Scientist: What is the target, and where does the binder sit?

Colleague: It is salivary protein 15a from the sand fly Phlebotomus duboscqi. An 80-residue minibinder covers a mostly helical site that mixes hydrophobic and polar side chains. None of these binders has been made or assayed, so structures and binding effects alike are predictions.

Scientist: The target sequence is: ETPSQKCEEKYKGNTDKISCLHHCKYQYYGFIDVNYNIAQSEIRKFSNVLMDYGVVDKSKKRELKKVMHECAKQVKKEARKDSHWLNCRTSINYYRCVLTSKLIGPQRFDKAIQDYDKTISV

The starting binder is: MSELIKKISDENLFKIVEEIVEIIKKEKDPKKKEKFFRELIEALKKKNFTGAPFVVLDHEKLDKEDKKIAKKVLEEILNK

Co-folded model of the target and the binder:
């Protein structure tokens, strides 16, 4: 069972919590932790996946991690305003923030994440 | 609307999504709003933007009524 399959089943028919579906997947990928924090280990995992799948060149590792760190700080600040919806929104806001940097195109990014998802058994 | 959707690309994805959300927000007819959401979400899927529908559905500029319409559309598309 992949993270997508598990998270989609968990939130099937519950469209009010669609952001929590996104968070569920990102948690299994290691890009965000169970408490909605994005620390150095999560940033390292995320950036390594993108470089391993060739969507970001290794020569841009430093720039990519800087963007991820800045985005993590921004979304953590928003999460402290703490409603249940806002906490789950952390992962989708993080996704949007990283892609707004234009280091990678959304299509290549989404493809890489889909391929990574298939390698994980949960 | 259809002209904006045709312009969607990697470079301008979130800018155009924002523009379309503004158009949908200003539309008074719920049936037209539903049509616009459907066109947007279907185009995002066709162009393999698999993350962007989440941004549309939970967009901060949409009120509760608009979010209900968007959620209905997504359910219909996912149940295909």
């Amino acid at each position: 069972e992949t993270p997508s399959q598990k998270c989609e089943e968990k939130y099937k028919g519950n469209t009010d919590k669609i952001s929590c579906l996104h968070h569920c997947k990102y948690q299994y990928y290691g890009f965000i932790d169970v408490n909605y924090n994005i620390a150095q280990s999560e940033i390292r995992k995320f950036s390594n996946v993108l470089m391993d799948y060739g969507v970001v060149d290794k020569s841009k590792k430093r720039e990519l991690k800087k963007v991820m760190h800045e985005c993590a700080k921004q979304v953590k600040k928003e999460a402290r305003k703490d409603s249940h919806w806002l906490n789950c929104r952390t992962s989708i806001n993080y996704y949007r923030c990283v892609l707004t940097s234009k280091l990678i195109g959304p299509q290549r990014f989404d493809k890489a994440i889909q391929d990574y998802d298939k390698t994980i058994s949960v | 609307m259809s002209e904006l959707i045709k312009k969607i690309s990697d470079e301008n994805l979130f800018k155009i999504v924002e523009e379309i959300v503004e158009i949908i927000k200003k539309e008074k007819d719920p049936k037209k709003k539903e049509k616009f959401f459907r066109e947007l979400i279907e185009a995002l899927k066709k162009k393999n933007f698999t993350g962007a529908p989440f941004v549309v559905l939970d967009h901060e500029k949409l009120d509760k009524e608009d979010k209900k319409i968007a959620k209905k559309v997504l359910e219909e598309i996912l149940n295909k």

What happens with binder Thr50 to Arg and Lys71 to Ser?

Colleague: Thr50's backbone hydrogen-bonds to target Asp110, and Lys71 rests against target Thr15. The mutant is expected to reduce affinity. It has no reliable placement, perhaps because arginine crowds the binder's loop.

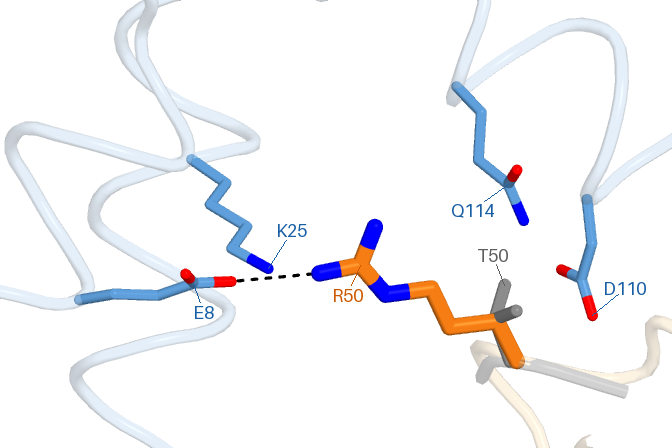
Thr50 to Arg near target Asp110 and Gln114, with the old side chain gray, the new one orange and target residues blue. In every panel, a dashed line is a polar contact in that particular model; the text counts only contacts that most of the models share.

Scientist: And Phe49 to Val, Phe54 to Met and Asp58 to Tyr?

Colleague: Phe49 covers target Pro106 and Gln107, while Phe54 nestles among target Ile18, Leu21, His22 and Ile92. Asp58 bonds to target Ser19 and Arg89. Affinity is expected to fall, and the pose is uncertain. Losing two phenyl rings and a salt bridge could explain it.

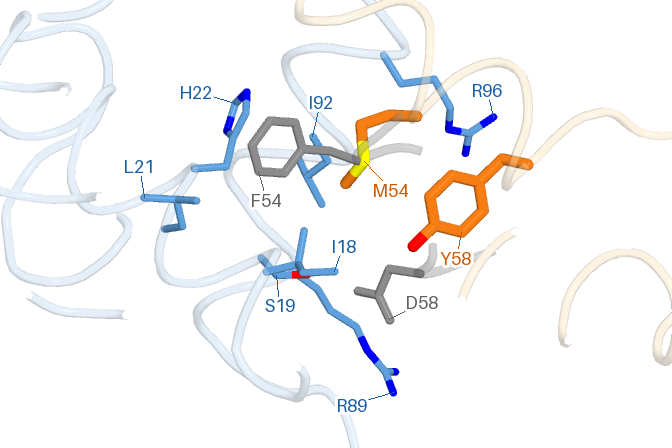
Phe54 to Met and Asp58 to Tyr near target Leu21, Arg89 and Ile92.

Scientist: What about Phe14 to Ile, Gly51 to Leu and Ala52 to Ile?

Colleague: Phe14 lies against target Arg96 and Leu99, Gly51's backbone bonds to target Asp110, and Ala52 grazes target Tyr95. These substitutions are expected to reduce affinity. No clear arrangement emerges; bulk at 51 and 52 may prevent a close approach.

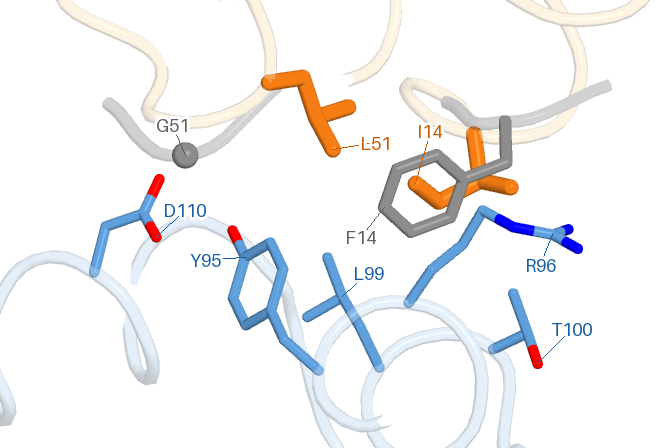
Phe14 to Ile and Gly51 to Leu near target Arg96, Leu99 and Asp110.

Scientist: Leu13 to Ala with Val55 to Met?

Colleague: Leu13 touches target Pro106, and Val55 meets target Ile92 and Tyr95. Reduced affinity is expected. The placement is unresolved, but alanine may leave a gap while methionine needs extra room.

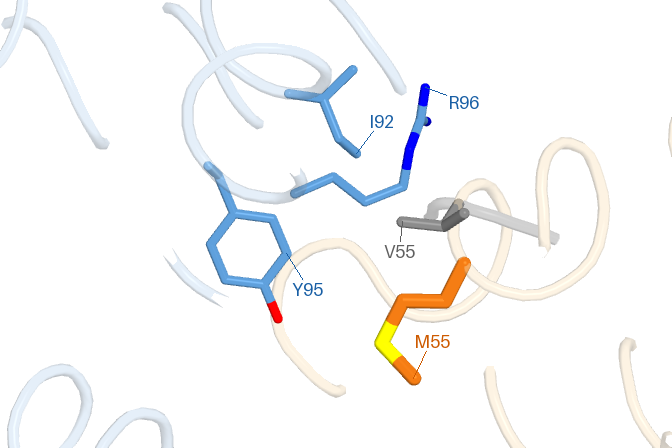
Val55 to Met near target Ile92, Tyr95 and Arg96.

Scientist: Phe54 to Lys with His59 to Ile?

Colleague: Phe54 occupies the patch around target Leu21 and Ile92; His59 has no lasting contact. This pair is expected to reduce affinity. Its contacts are uncertain, though burying lysine's charge would probably be costly.

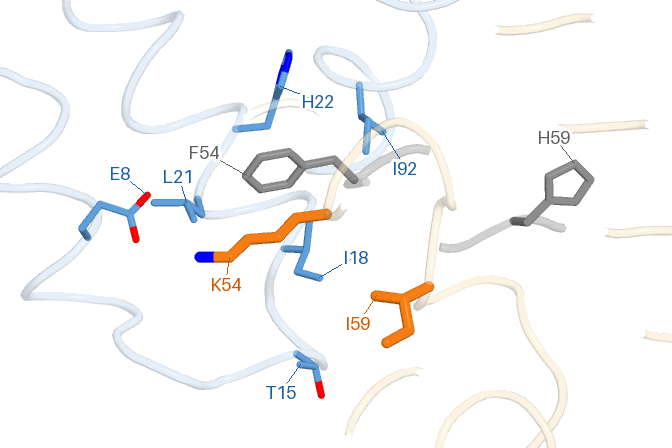
Phe54 to Lys and His59 to Ile, with target Ile18, Leu21 and Ile92.

Scientist: How about Asp10 to Asn and Asn48 to Gly?

Colleague: Asp10 lies along target Gly105, Pro106 and Gln107, bonding to Gln107's backbone. Asn48 brushes target Gln107 and Asp110. The mutant is expected to enhance affinity greatly and becomes the running best.

Asn10 keeps its contacts and adds a hydrogen bond to Gln107, plausibly because an amide can donate as well as accept. Gly48 still makes only glancing contact but may relax its loop, so neither earns sole credit. Elsewhere, Thr50 bonds to target Gln114 and binder Glu75 to target Gly13's backbone, while target Ile18 trades binder Phe54 and Leu74 for Glu75.

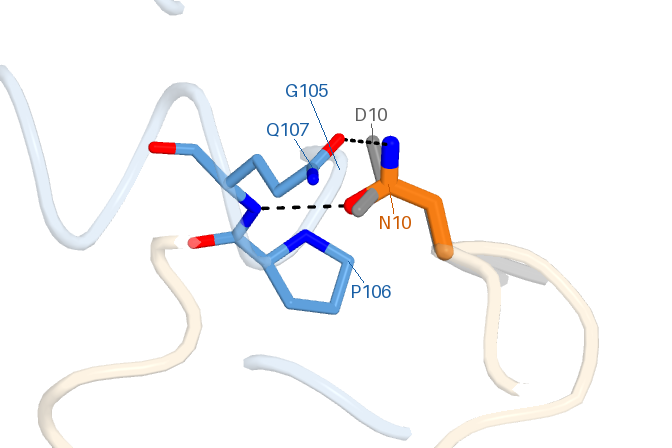
Asp10 to Asn near target Gly105, Pro106 and Gln107.

Scientist: From there, Glu18 to Asp and Lys71 to His?

Colleague: Glu18 has no steady partner, and Lys71 touches target Ile18. Predicted affinity is about unchanged, so neither substitution is kept. Asp18 forms a salt bridge with target Arg96, and His71 adds a bond to target Thr15's backbone. Losses elsewhere, including Thr50's bond to target Gln114, may offset these gains.

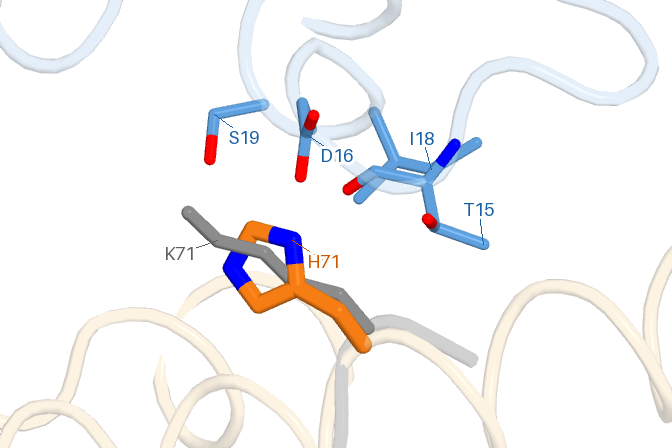
Lys71 to His near target Thr15 and Ile18.

Scientist: Lys47 to Tyr and Lys67 to Trp?

Colleague: Lys47's backbone bonds to target Gln107, and Lys67 sits near the similarly charged target Arg89. A large reduction in affinity is expected, with no trustworthy pose. The bulky rings may cost more than relieving repulsion gains.

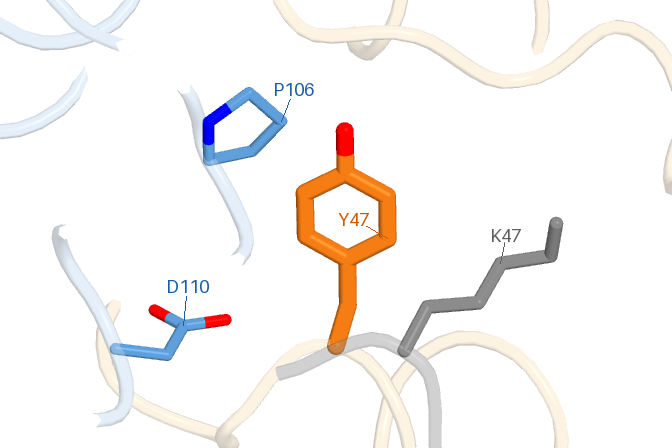
Lys47 to Tyr with target Pro106 and Asp110, the old binder overlaid on the new pose.

Scientist: Asp58 to Glu with Lys71 to His?

Colleague: Asp58 currently leans on target Arg89, and Lys71 on target Ile18. This pair is expected to enhance affinity, and both join the running best. Glu58 makes a salt bridge with Arg89, bonds to target Ser19 and touches target Ile92; His71 spans target Thr15 and Ile18. Glutamate's longer reach probably helps, though its effect is not isolated.

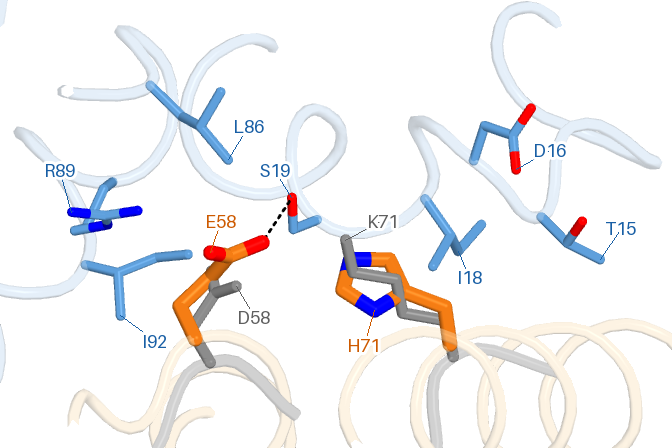
Asp58 to Glu and Lys71 to His near target Ile18, Ser19 and Arg89.

Scientist: What of Lys28 to Asn and Ala52 to Ser?

Colleague: Lys28 has no stable contact, while Ala52 skims target Tyr95. The mutant is expected to reduce affinity sharply. It cannot be placed reliably, and those sparse contacts do not explain why.

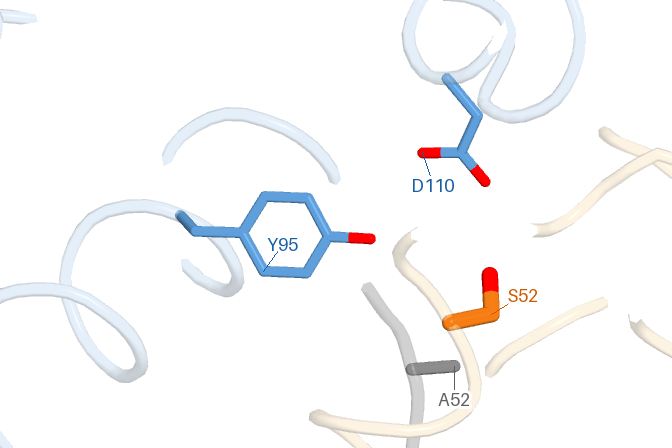
Ala52 to Ser near target Tyr95 and Asp110.

Scientist: Phe49 to Trp and Phe54 to Leu?

Colleague: Phe49 covers target Pro106 and Gln107; Phe54 now meets target Ser19, Leu21, His22 and Ile92. Affinity is expected to drop steeply. The pose is doubtful although both replacements are hydrophobic, suggesting shape matters at one or both positions.

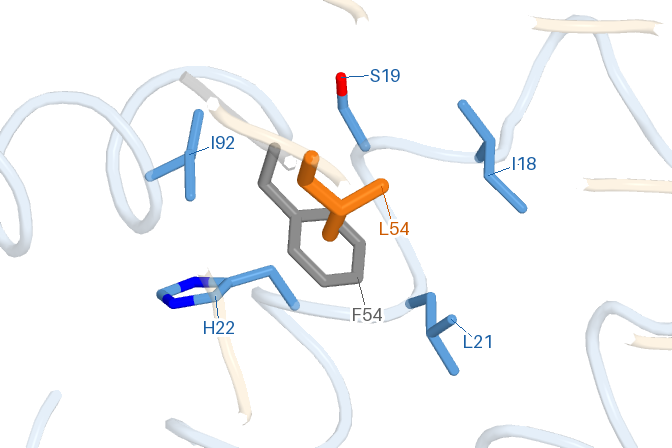
Phe54 to Leu near target Leu21, His22 and Ile92.

Scientist: Lys47 to Tyr with His71 to Tyr?

Colleague: Lys47 has its backbone bond to target Gln107, and His71 contacts target Thr15 and Ile18. Greatly reduced affinity is expected. Without a dependable structure, either tyrosine could be responsible.

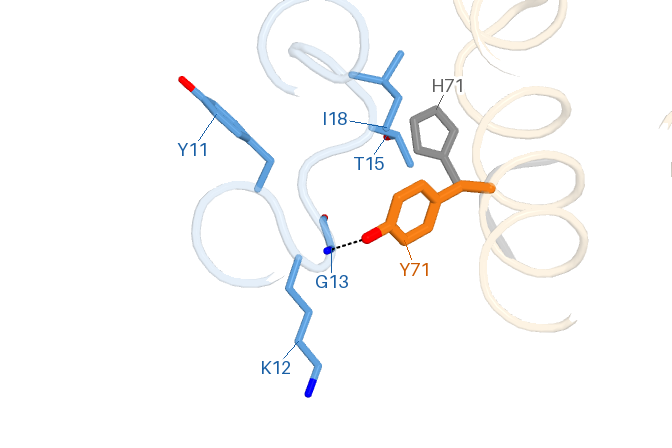
His71 to Tyr with target Thr15 and Ile18, the old binder overlaid on the new pose.

Scientist: And Phe14 to Glu with Thr50 to Arg?

Colleague: Phe14 rests on target Arg96 and Leu99, while Thr50 bonds to target Asp110 and Gln114. This is expected to reduce affinity substantially, and the geometry is unsettled. Complementary charges apparently cannot replace the original fit.

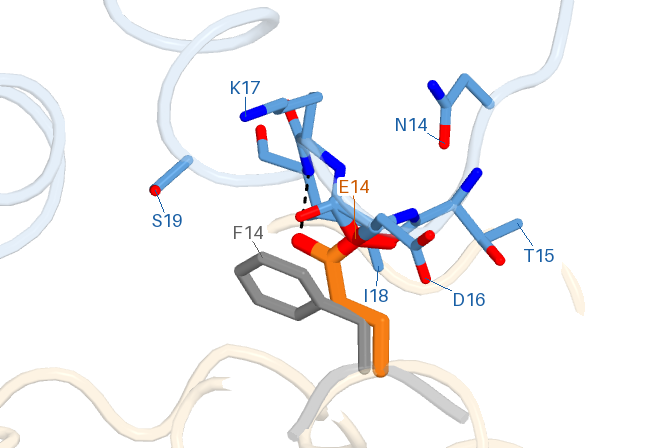
Phe14 to Glu with target Asn14 through Ser19, the old binder overlaid on the new pose.

Scientist: What about Lys47 to Tyr with Glu58 to Tyr?

Colleague: Lys47's backbone holds target Gln107, and Glu58 engages target Ser19, Arg89 and Ile92. Predicted affinity falls sharply, and no convincing placement remains. Tyr58 cannot form a salt bridge, but Tyr47 is also suspect, since every mutant carrying it fares badly.

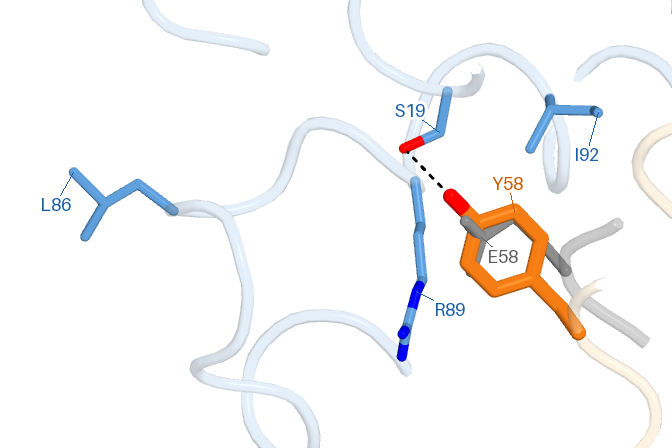
Glu58 to Tyr near target Ser19, Arg89 and Ile92.

Scientist: Ser9 to Asp, Asn10 to Glu and Glu58 to Asp?

Colleague: Ser9 has no regular partner, Asn10 bonds to target Gln107, and Glu58 pairs with target Arg89. A large loss of affinity is expected. Glu10 gains a salt bridge to target Arg108 but loses asparagine's extra hydrogen bond. Asp58 loses the Arg89 bridge and target Ile92, and Asp9 stays unengaged. Those losses probably outweigh the new bridge.

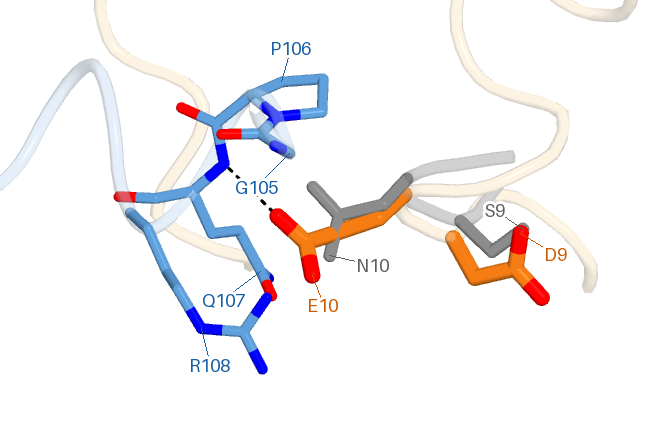
Asn10 to Glu and Ser9 to Asp near target Pro106, Gln107 and Arg108.

Scientist: His71 to Asn with Leu78 to Asp?

Colleague: Both original residues lie against target Ile18, and His71 also touches target Thr15. The mutant is expected to reduce affinity greatly. Asn71 keeps both contacts, but Asp78 and binder Glu75 lose Ile18, suggesting that a short, charged side chain at 78 poorly suits this hydrophobic partner.

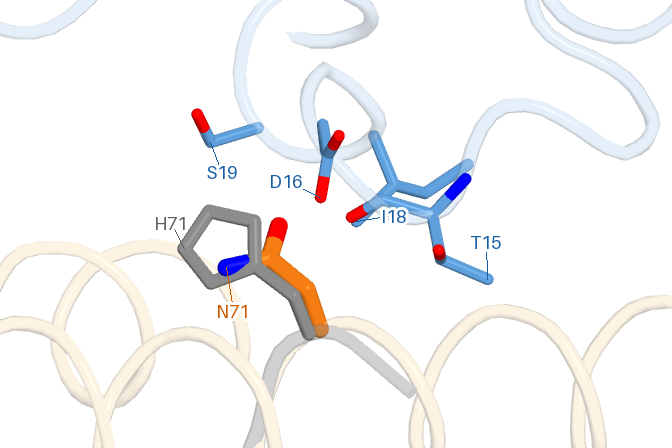
His71 to Asn near target Thr15 and Ile18.

Scientist: How about Lys47 to Leu and Leu57 to Met?

Colleague: Lys47's backbone bonds to target Gln107, and Leu57 touches target Ser19. Affinity is expected to stay about level, so the running best stands. Leu47 retains the backbone bond, which needs no lysine side chain. Met57 also reaches target Ile18, a gain perhaps cancelled by Glu58 losing its salt bridge to target Arg89.

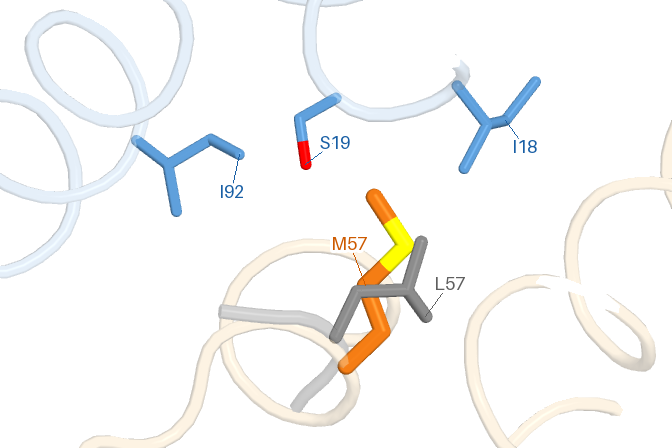
Leu57 to Met near target Ile18, Ser19 and Ile92.

Scientist: Glu58 to Phe and Glu75 to Ser?

Colleague: Glu58 bonds to target Ser19 and Arg89; Glu75 bonds to target Gly13's backbone and rests on target Thr15 and Ile18. A steep reduction in affinity is expected. Phe58 keeps the packing and adds target Leu86, but forms neither polar bond, while Ser75 loses Gly13. Extra hydrophobic contact apparently cannot compensate.

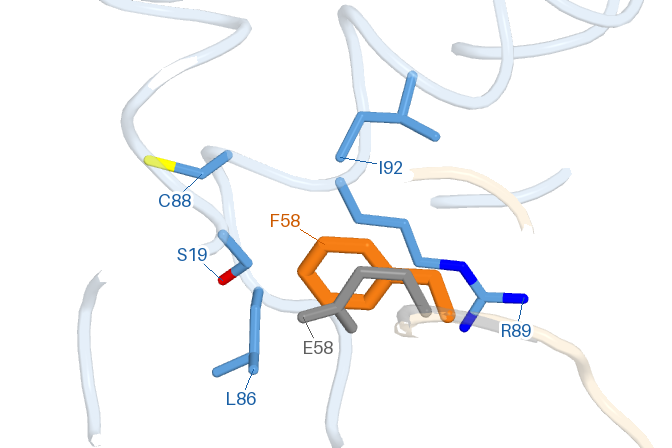
Glu58 to Phe near target Ser19, Leu86, Arg89 and Ile92.

Scientist: What about Glu18 to Asp, Glu42 to Lys and Thr50 to Ser?

Colleague: Neither glutamate has a lasting target contact, while Thr50 bonds to target Asp110 and Gln114. The mutant is expected to enhance affinity, and all three substitutions are kept. Asp18 forms a salt bridge with target Arg96, Ser50 preserves both bonds, and Lys42 stays unengaged. Binder His71 also gains a bond to target Ser19. The bridge may help, but it appears earlier without a net gain, so the credit is uncertain.

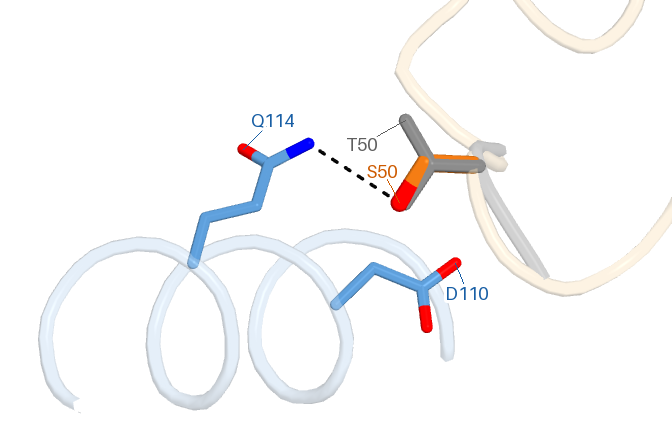
Thr50 to Ser near target Asp110 and Gln114.

Scientist: Which design is best overall?

Colleague: That one, with far higher predicted affinity than the start. It carries Asn10, Asp18, Lys42, Gly48, Ser50, Glu58 and His71. Its sequence is: MSELIKKISNENLFKIVDEIVEIIKKEKDPKKKEKFFRELIKALKKKGFSGAPFVVLEHEKLDKEDKKIAHKVLEEILNK

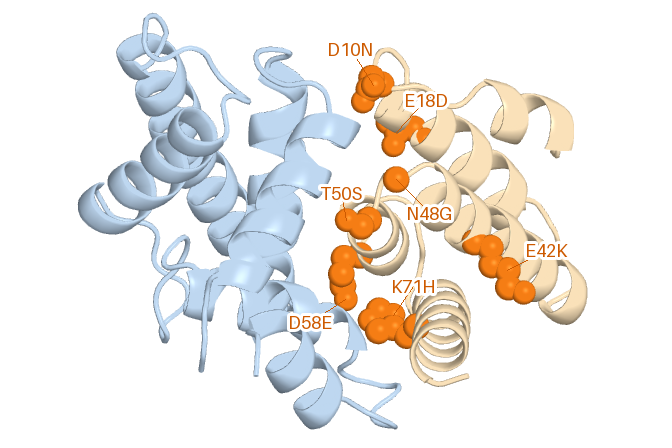
The final complex, with the target pale blue, the binder pale orange and the substituted side chains as orange spheres.

Scientist: So what does this target want from a binder?

Colleague: The predictions favor closely fitting hydrophobic side chains: Phe54 on target Leu21 and Ile92, Phe14 on target Leu99, Leu13 and Phe49 on target Pro106, Val55 on target Tyr95, and Leu78 on target Ile18.

Around these, they favor polar groups with suitable reach: an amide at 10 for target Gln107, glutamate at 58 for target Ser19 and Arg89, and a small hydroxyl residue at 50 beside target Asp110 and Gln114. Binder Asp18, His71 and Glu75 extend that network.

They disfavor tyrosine at 47, bulk at 50 to 52, aromatic rings at 58, and charges at 14, 54 or 78. Because the substitutions come in groups, each single-position preference remains an inference.